A minibinder for a DUF1330 domain-containing protein

The target is a DUF1330 domain-containing protein from Planctomycetota.

Target sequence: MIVVLNLFDIVPGKQKEYAEYLRRVQPILDRYGAKVLLYGRTRQVYMGGCTQEYCGLIGYRELDDLRKLSHDPEFAAIRPLRDDSTTNYVLTAIEGFPTMNDAAEYLEGL

Starting binder sequence: SYELFEESARVAARRSNADLIRAGLEVGRRHLPKRPERLRQFEELLERYRGDHPALFEAAFDFLAYNVGVEGTREFRAELQ

The two are predicted to dock like this:
């Protein structure tokens, strides 16, 4: 499974524009089998320099589904709505390990 | 497997790591002139993978696909041909 990590701020005064992006993007994500695992806001920072107020975790079956989404013309049409309503944006695709033991085994084989 | 990715991978397999970086940045500068933070992030990403040809290609393709779309990935392939 691939999880896309989103960390971002919303541009002051553009909350409604970003909300419209969320409503528009949901059916597009559904087309590619994407699942919203979490959408939330930062509650407390414990370490590191993360200052973003919002977080989204979107799951995909595989990286190729994200590649197909990236080339979808409906997604392209709404990309400016997100890009113009958000700032300080971090977006990273993450390959998940099924368990902490699986992750440990991967690290031990490096 | 995604056909556009595989087509680009075949072209990229005949090019050096330096060619991938050059082509990626040319397309990035063409499409992201008002996004200096994003272009800087792309430069850092390419440097992270400069020594690993398969990973470098994948990173360049996926960044351009997501941030630019089909025009980005088609131009990337064209720059490598």

Every structure and every change in binding described here is computed, not measured.

In the first round, Tyr66Arg is introduced into the binder and gives a predicted affinity that is severely compromised. Tyr66, on the binder's fourth helix, lies against Leu66, Phe75, Arg82 and Leu91 of the target and hydrogen-bonds to Arg82, while its backbone bonds to target Arg79. The arginine variant cannot be placed reliably. A positive charge is probably ill suited to a hydrophobic patch bordered by arginines. The starting design remains the current lead.

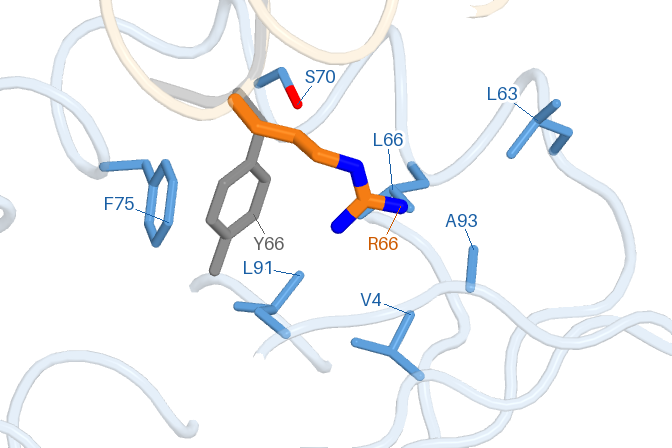
Tyr66Arg is overlaid on the starting pose near target Leu66, Phe75 and Leu91, with the old side chain gray, the new one orange and target residues blue. Only one of the repeated predictions is pictured each time, with dashes for its possible hydrogen bonds; some don't hold up in repeat predictions, and the text doesn't count them.

In round two, the modelled interaction between the target and the Glu58Met variant benefits. On the fourth helix, a salt bridge to target Arg67 gives way to light contact with target Leu63 and Arg67. Binder Ser1 also gains contact with target His71, while binder Tyr2 loses some of its hold. The salt bridge is evidently dispensable here, though the contacts do not clearly explain the gain. Glu58Met is carried forward.

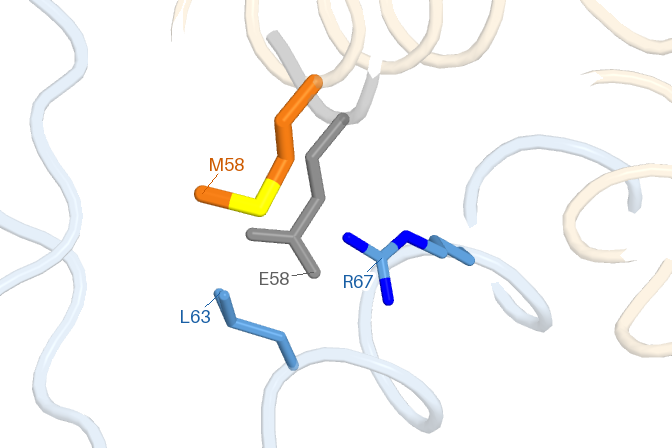
Glu58Met is shown beside target Leu63 and Arg67.

In round three, calculations indicate that Tyr66Phe disfavors complex formation. The ring still meets target Leu66 and Leu91 and now reaches Ser70, but it loses contact with Phe75, and a backbone bond replaces the side-chain hydrogen bond to target Arg82. The tyrosine hydroxyl may both supply a polar link and hold the ring in position. The current lead keeps Tyr66.

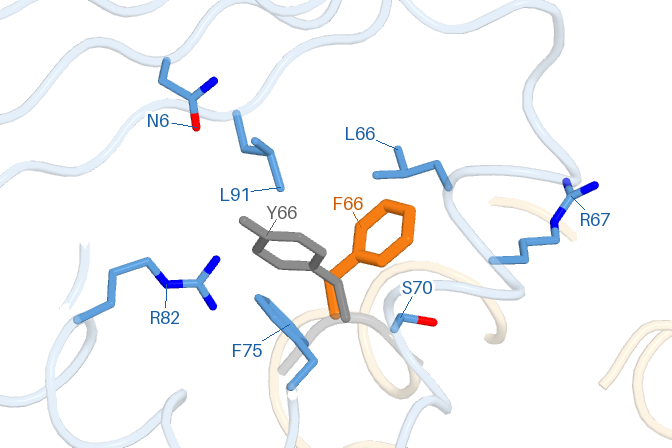
Tyr66Phe is shown among target Leu66, Ser70, Phe75, Arg82 and Leu91.

For round four, consider Phe5Tyr/Arg38Met/Val70Thr, which is expected to worsen binding greatly. In the current lead, Phe5 on the first helix rests on target Arg67, Arg38 on the third pairs with target Asp83, and Val70 on the fifth touches target His71. The variant has no dependable docked structure. Methionine removes a positive charge near target Arg82 but forfeits the salt bridge, and the other swaps add hydroxyls at packing positions. Any of these could contribute, and none is kept.

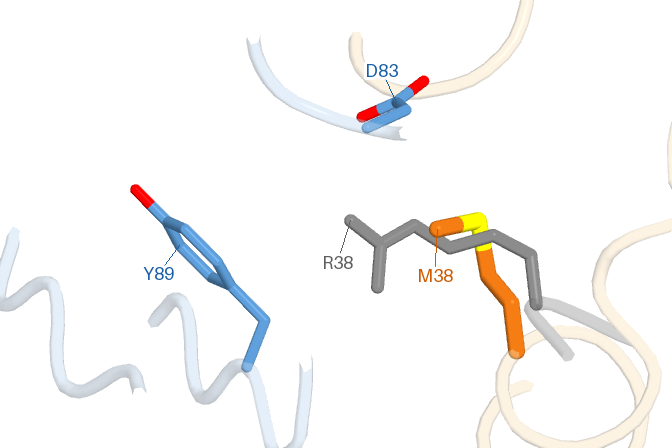
Arg38Met is shown with target Asp83 and Tyr89.

Swapped into the current lead in round five, Arg35Tyr/Val70Ile boosts predicted binding. Binder Arg35, a loop residue initially paired with target Asp83, only grazes the target by this stage. Tyrosine there lies against Asp83 and hydrogen-bonds to target Asp84. Ile70 preserves the contact with target His71 using a larger nonpolar side chain. Binder Phe61 also gains contact with target Arg67, while binder Ala65 eases away from His71. The tyrosine's closer fit is a plausible cause, but neither swap is tested alone. Both enter the current lead.

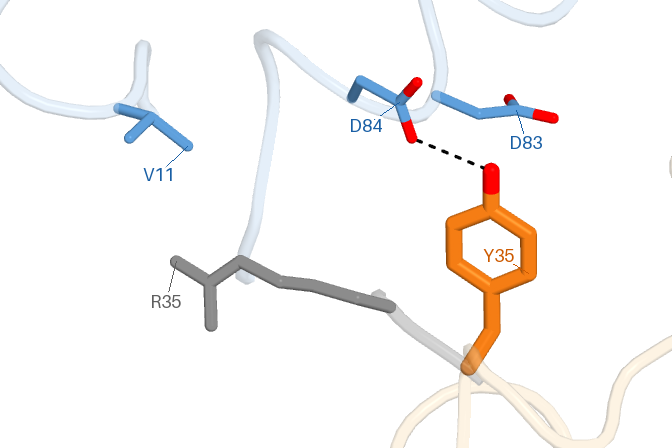
Arg35Tyr is shown near target Val11, Asp83 and Asp84.

In round six, the computed interaction made by the Asn67Phe variant loses a great deal of strength against the current lead. Asn67, on the binder's fourth helix, only skims target Arg79 and Asp83, whereas phenylalanine reaches target Leu91. That is a reasonable hydrophobic pairing, but binder Tyr35 loses its contacts with target Asp83 and Asp84. In this setting, the new contact may cost more elsewhere than it earns. The swap is set aside.

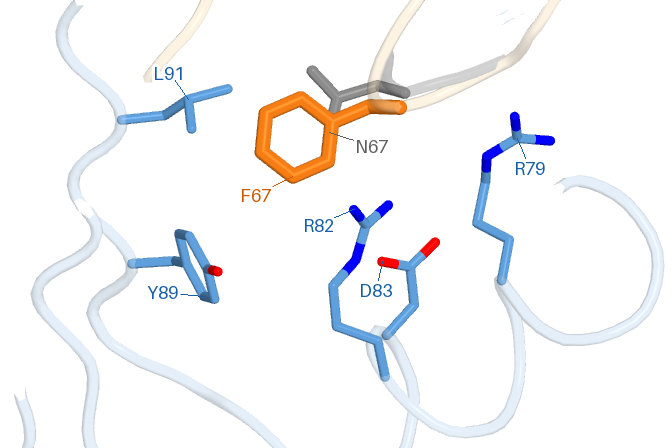
Asn67Phe is shown with target Arg79, Arg82, Asp83, Tyr89 and Leu91.

Introduced in round seven, Tyr2Asp/Met58Glu/Asn67Phe gives a predicted affinity that is improved. In the current lead, Tyr2 on the first helix lies across target Asp64, Arg67, Lys68 and His71, while its replacement merely brushes Asp64 and Lys68. Glu58 restores the salt bridge to target Arg67, which binder Phe61 no longer covers. Phe67 again meets target Leu91, this time with binder Tyr35 keeping its contacts. Glu58 and Phe67 were each the poorer option in single comparisons, so their value appears to depend on the surrounding sequence, and no one swap can be credited. All three are carried forward.

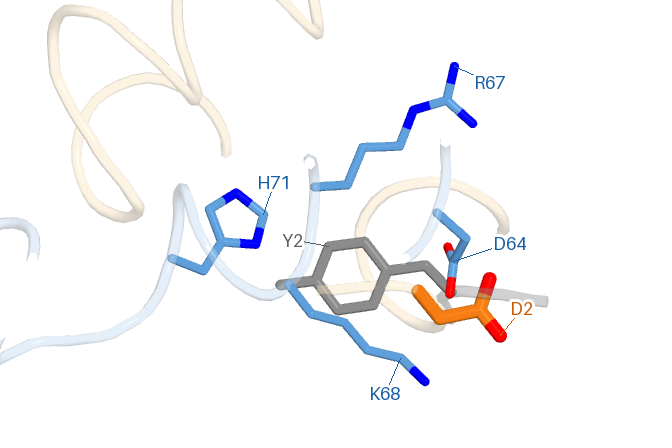
Tyr2Asp is shown beside target Asp64, Arg67, Lys68 and His71.

In round eight, the modelled interaction between the target and the Asn17Pro variant suffers. Neither residue makes lasting contact with the target from this site on the binder's second helix. Proline lacks the amide hydrogen used in helical hydrogen bonding, so it may disturb the binder's own fold. The current lead is unchanged.

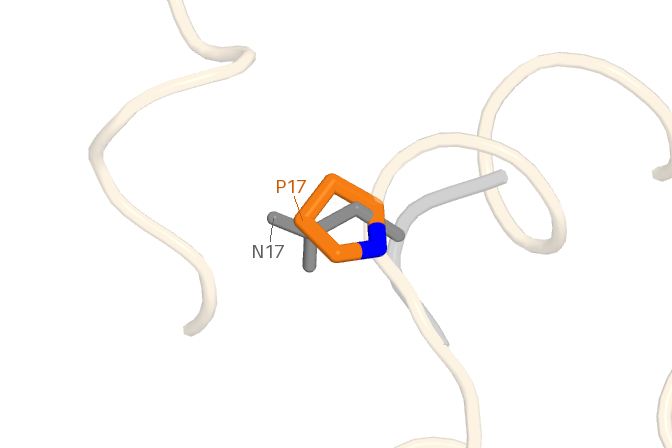
Asn17Pro is shown, with no target residue close enough to draw.

In round nine, calculations indicate that Thr73Gln strongly disfavors complex formation. Thr73, on the binder's fifth helix, both presses against target His71 and hydrogen-bonds to it. With glutamine, no convincing complex emerges. Threonine holds its hydroxyl and methyl close to the backbone, and a longer, more flexible side chain probably cannot reproduce that fit. Thr73 stays.

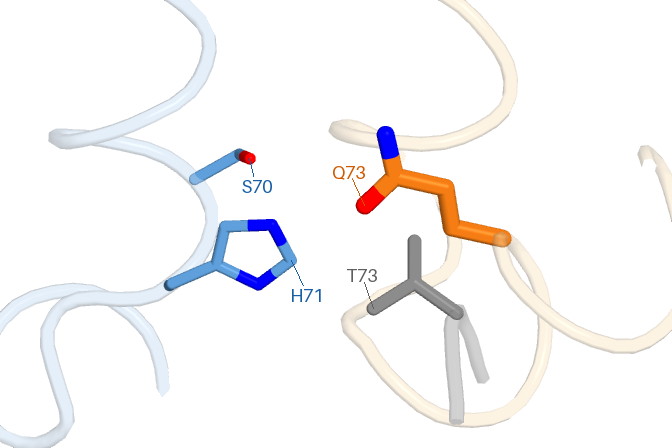
Thr73Gln is shown next to target Ser70 and His71.

For round ten, consider Asp2Arg/Ala60Ile/Phe67Asn, which is predicted to worsen binding. Arg2 forms a salt bridge with target Asp64 but also approaches the like charge of target Lys68. Position 60, on the fourth helix, stays clear of the target with either side chain. Asn67 gives up the packing against target Leu91, and binder Leu4 slips off target His71. These losses may outweigh the new ion pair, although the effects cannot be separated. The current lead stands.

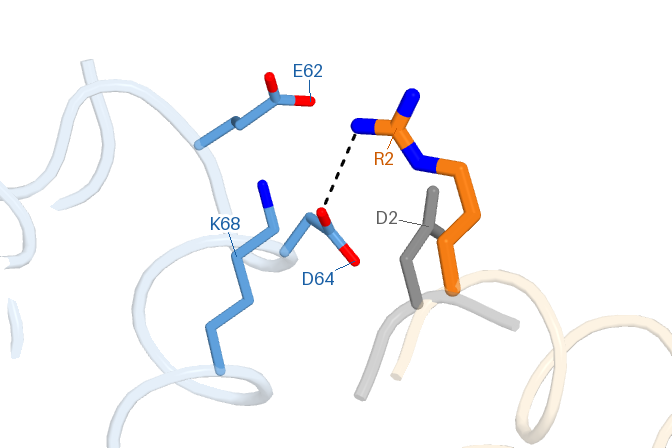
Asp2Arg is shown with target Glu62, Asp64 and Lys68.

Swapped into the current lead in round eleven, Phe5Leu/Glu37Phe/Glu58Asp sharply impairs predicted binding. Beforehand, binder Phe5 and Glu58 both engage target Arg67, and Glu37 on the third helix hydrogen-bonds to target Thr87. The variant's placement is too uncertain to show new contacts. Phenylalanine cannot supply the bond to Thr87, leucine offers Arg67 no aromatic face, and aspartate has a shorter reach than glutamate, so several causes are possible. The swaps are dropped.

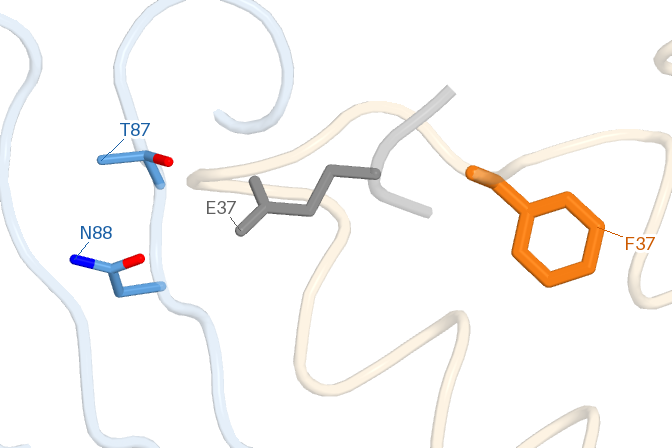
Glu37Phe is overlaid on the current lead's pose near target Thr87 and Asn88.

In round twelve, the computed interaction made by the Glu6Arg/Asn17Pro variant loses strength against the current lead. Neither position holds the target before or after. Even so, binder Leu4 loses contact with target His71 and binder Glu58 its salt bridge to target Arg67, while binder Arg38 settles against target Asp83. Proline was already unfavorable alone, so the effect of reversing the charge on the first helix is unclear. Neither swap is kept.

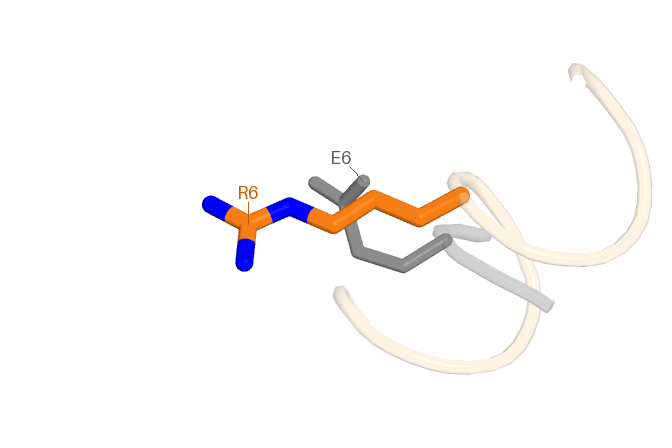
Glu6Arg is shown, with no target residue within drawing range.

Introduced in round thirteen, Ser1Asn/Phe5Leu/Lys34Leu gives a predicted affinity that is heavily compromised. The binder's N-terminal Ser1 and loop residue Lys34 lightly touch target Lys68 and Asp84, respectively, and their replacements make no lasting contact. Leu5 still meets target Arg67. Binder Leu4 leaves target His71, and binder Tyr66 gains contact with target Ser70. Losing a ring beside arginine, or a positive charge near aspartate, may matter, but these modest shifts do not readily explain so large a drop. The current lead is retained.

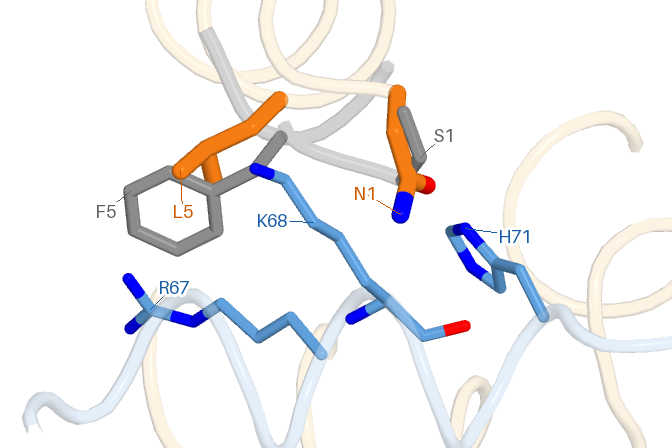
Ser1Asn and Phe5Leu are shown with target Arg67, Lys68 and His71.

In round fourteen, the modelled interaction between the target and the Glu37Leu/Glu58Val variant suffers badly. Nonpolar side chains can make neither the hydrogen bond to target Thr87 nor the salt bridge to target Arg67, and the variant finds no well-defined position. Since methionine was favorable at binder position 58 earlier, loss of that charge is an incomplete explanation. Valine's poor suitability for helices, or the loss of Glu37, may contribute. Both glutamates stay.

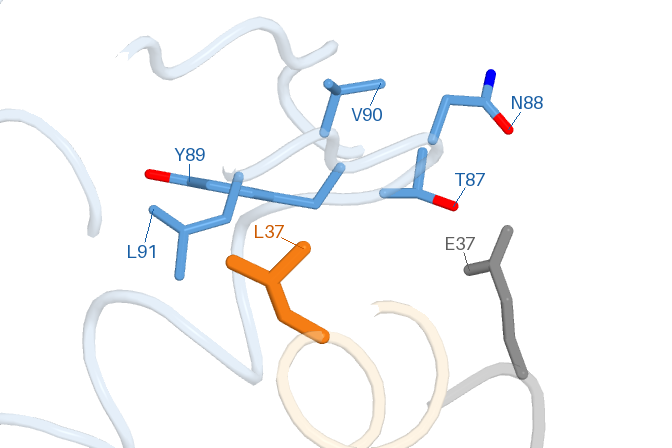
Glu37Leu is overlaid on the current lead's pose beside target Thr87 through Leu91.

In round fifteen, calculations indicate that Arg38Glu/Ala65Ile greatly disfavors complex formation. The first swap puts a negative charge where the binder had paired with target Asp83. The second adds bulk on the fourth helix, where alanine just reaches target Ser70, His71 and Arg79. Repulsion and crowding are both plausible, but there is no trustworthy model of the bound variant to distinguish them. Neither swap is adopted.

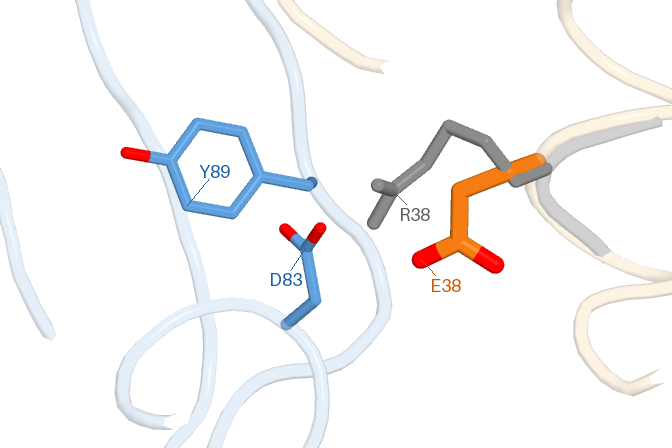
Arg38Glu is overlaid on the current lead's pose near target Asp83 and Tyr89.

For round sixteen, consider Arg50Ala, which is expected to make binding much worse. Arg50 sits in a binder loop with no persistent target contact, yet the alanine variant cannot be docked with confidence. The interface does not explain this, although the arginine might support the binder's own structure. Arg50 is retained.

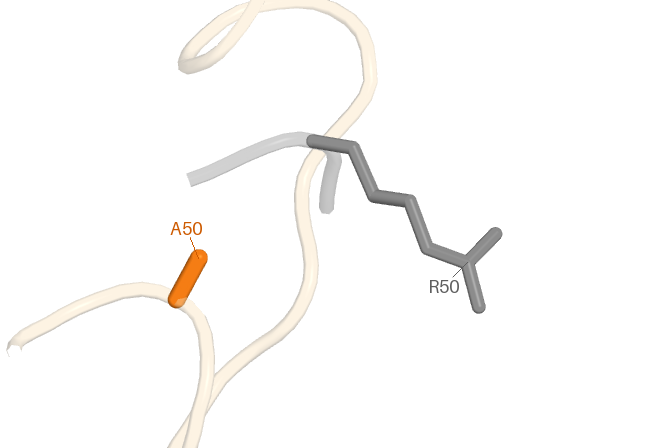
Arg50Ala is overlaid on the current lead's pose, with no target residue near enough to draw.

The best design overall is the lead from round seven, whose predicted binding is far better than that of the start and whose interface is modelled with confidence. It carries Tyr2Asp/Arg35Tyr/Asn67Phe/Val70Ile, with position 58 back at its original glutamate.

Final binder sequence: SDELFEESARVAARRSNADLIRAGLEVGRRHLPKYPERLRQFEELLERYRGDHPALFEAAFDFLAYFVGIEGTREFRAELQ

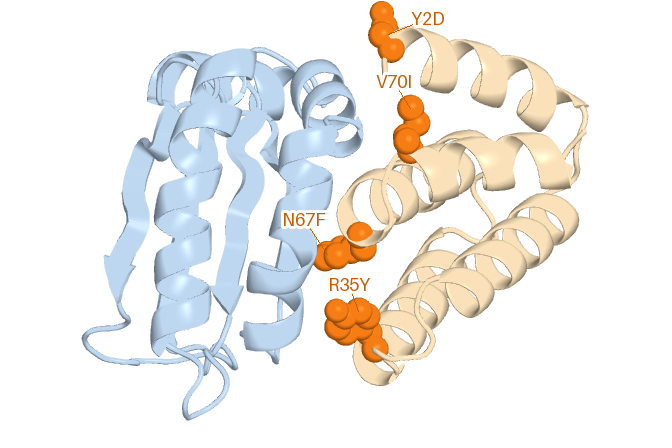
The whole final complex is shown with the target pale blue, the binder pale orange and the side chains that differ from the start as orange spheres.

Against this target, the predictions favor tyrosine at binder position 66, with its ring against target Leu66, Phe75 and Leu91 and its hydroxyl available to target Arg82. Phenylalanine is poorer there and arginine far poorer. Nearby, the backbones of binder Tyr66 and Val68 bond to target Arg79. Phenylalanine at binder position 67 extends the cover over target Leu91, but is favored only in combination with other swaps.

Around target His71, the favored design places nonpolar Leu4, Phe61 and Ile70, together with the short hydrogen-bonding side chain of Thr73. Target Arg67 is met by the ring of binder Phe5 and by the acids Asp62 and Glu58, although methionine at 58 does better in an earlier background. The target's acidic Asp83 and Asp84 are matched by a positive charge at binder position 38 and tyrosine at 35, while binder Glu37 and Gln41 offer hydrogen bonds to target Thr87 and the backbone of target Tyr89. Many of these preferences rest on modelled contacts or combined swaps, and are less certain than those at 66 and 73.

The predictions argue against lengthening binder Thr73 to glutamine and, more tentatively, against removing the ring at 5, the acid at 37 or the positive charge at 38. They also disfavor proline at 17 and alanine at 50, so a position away from the target should not be assumed free to change.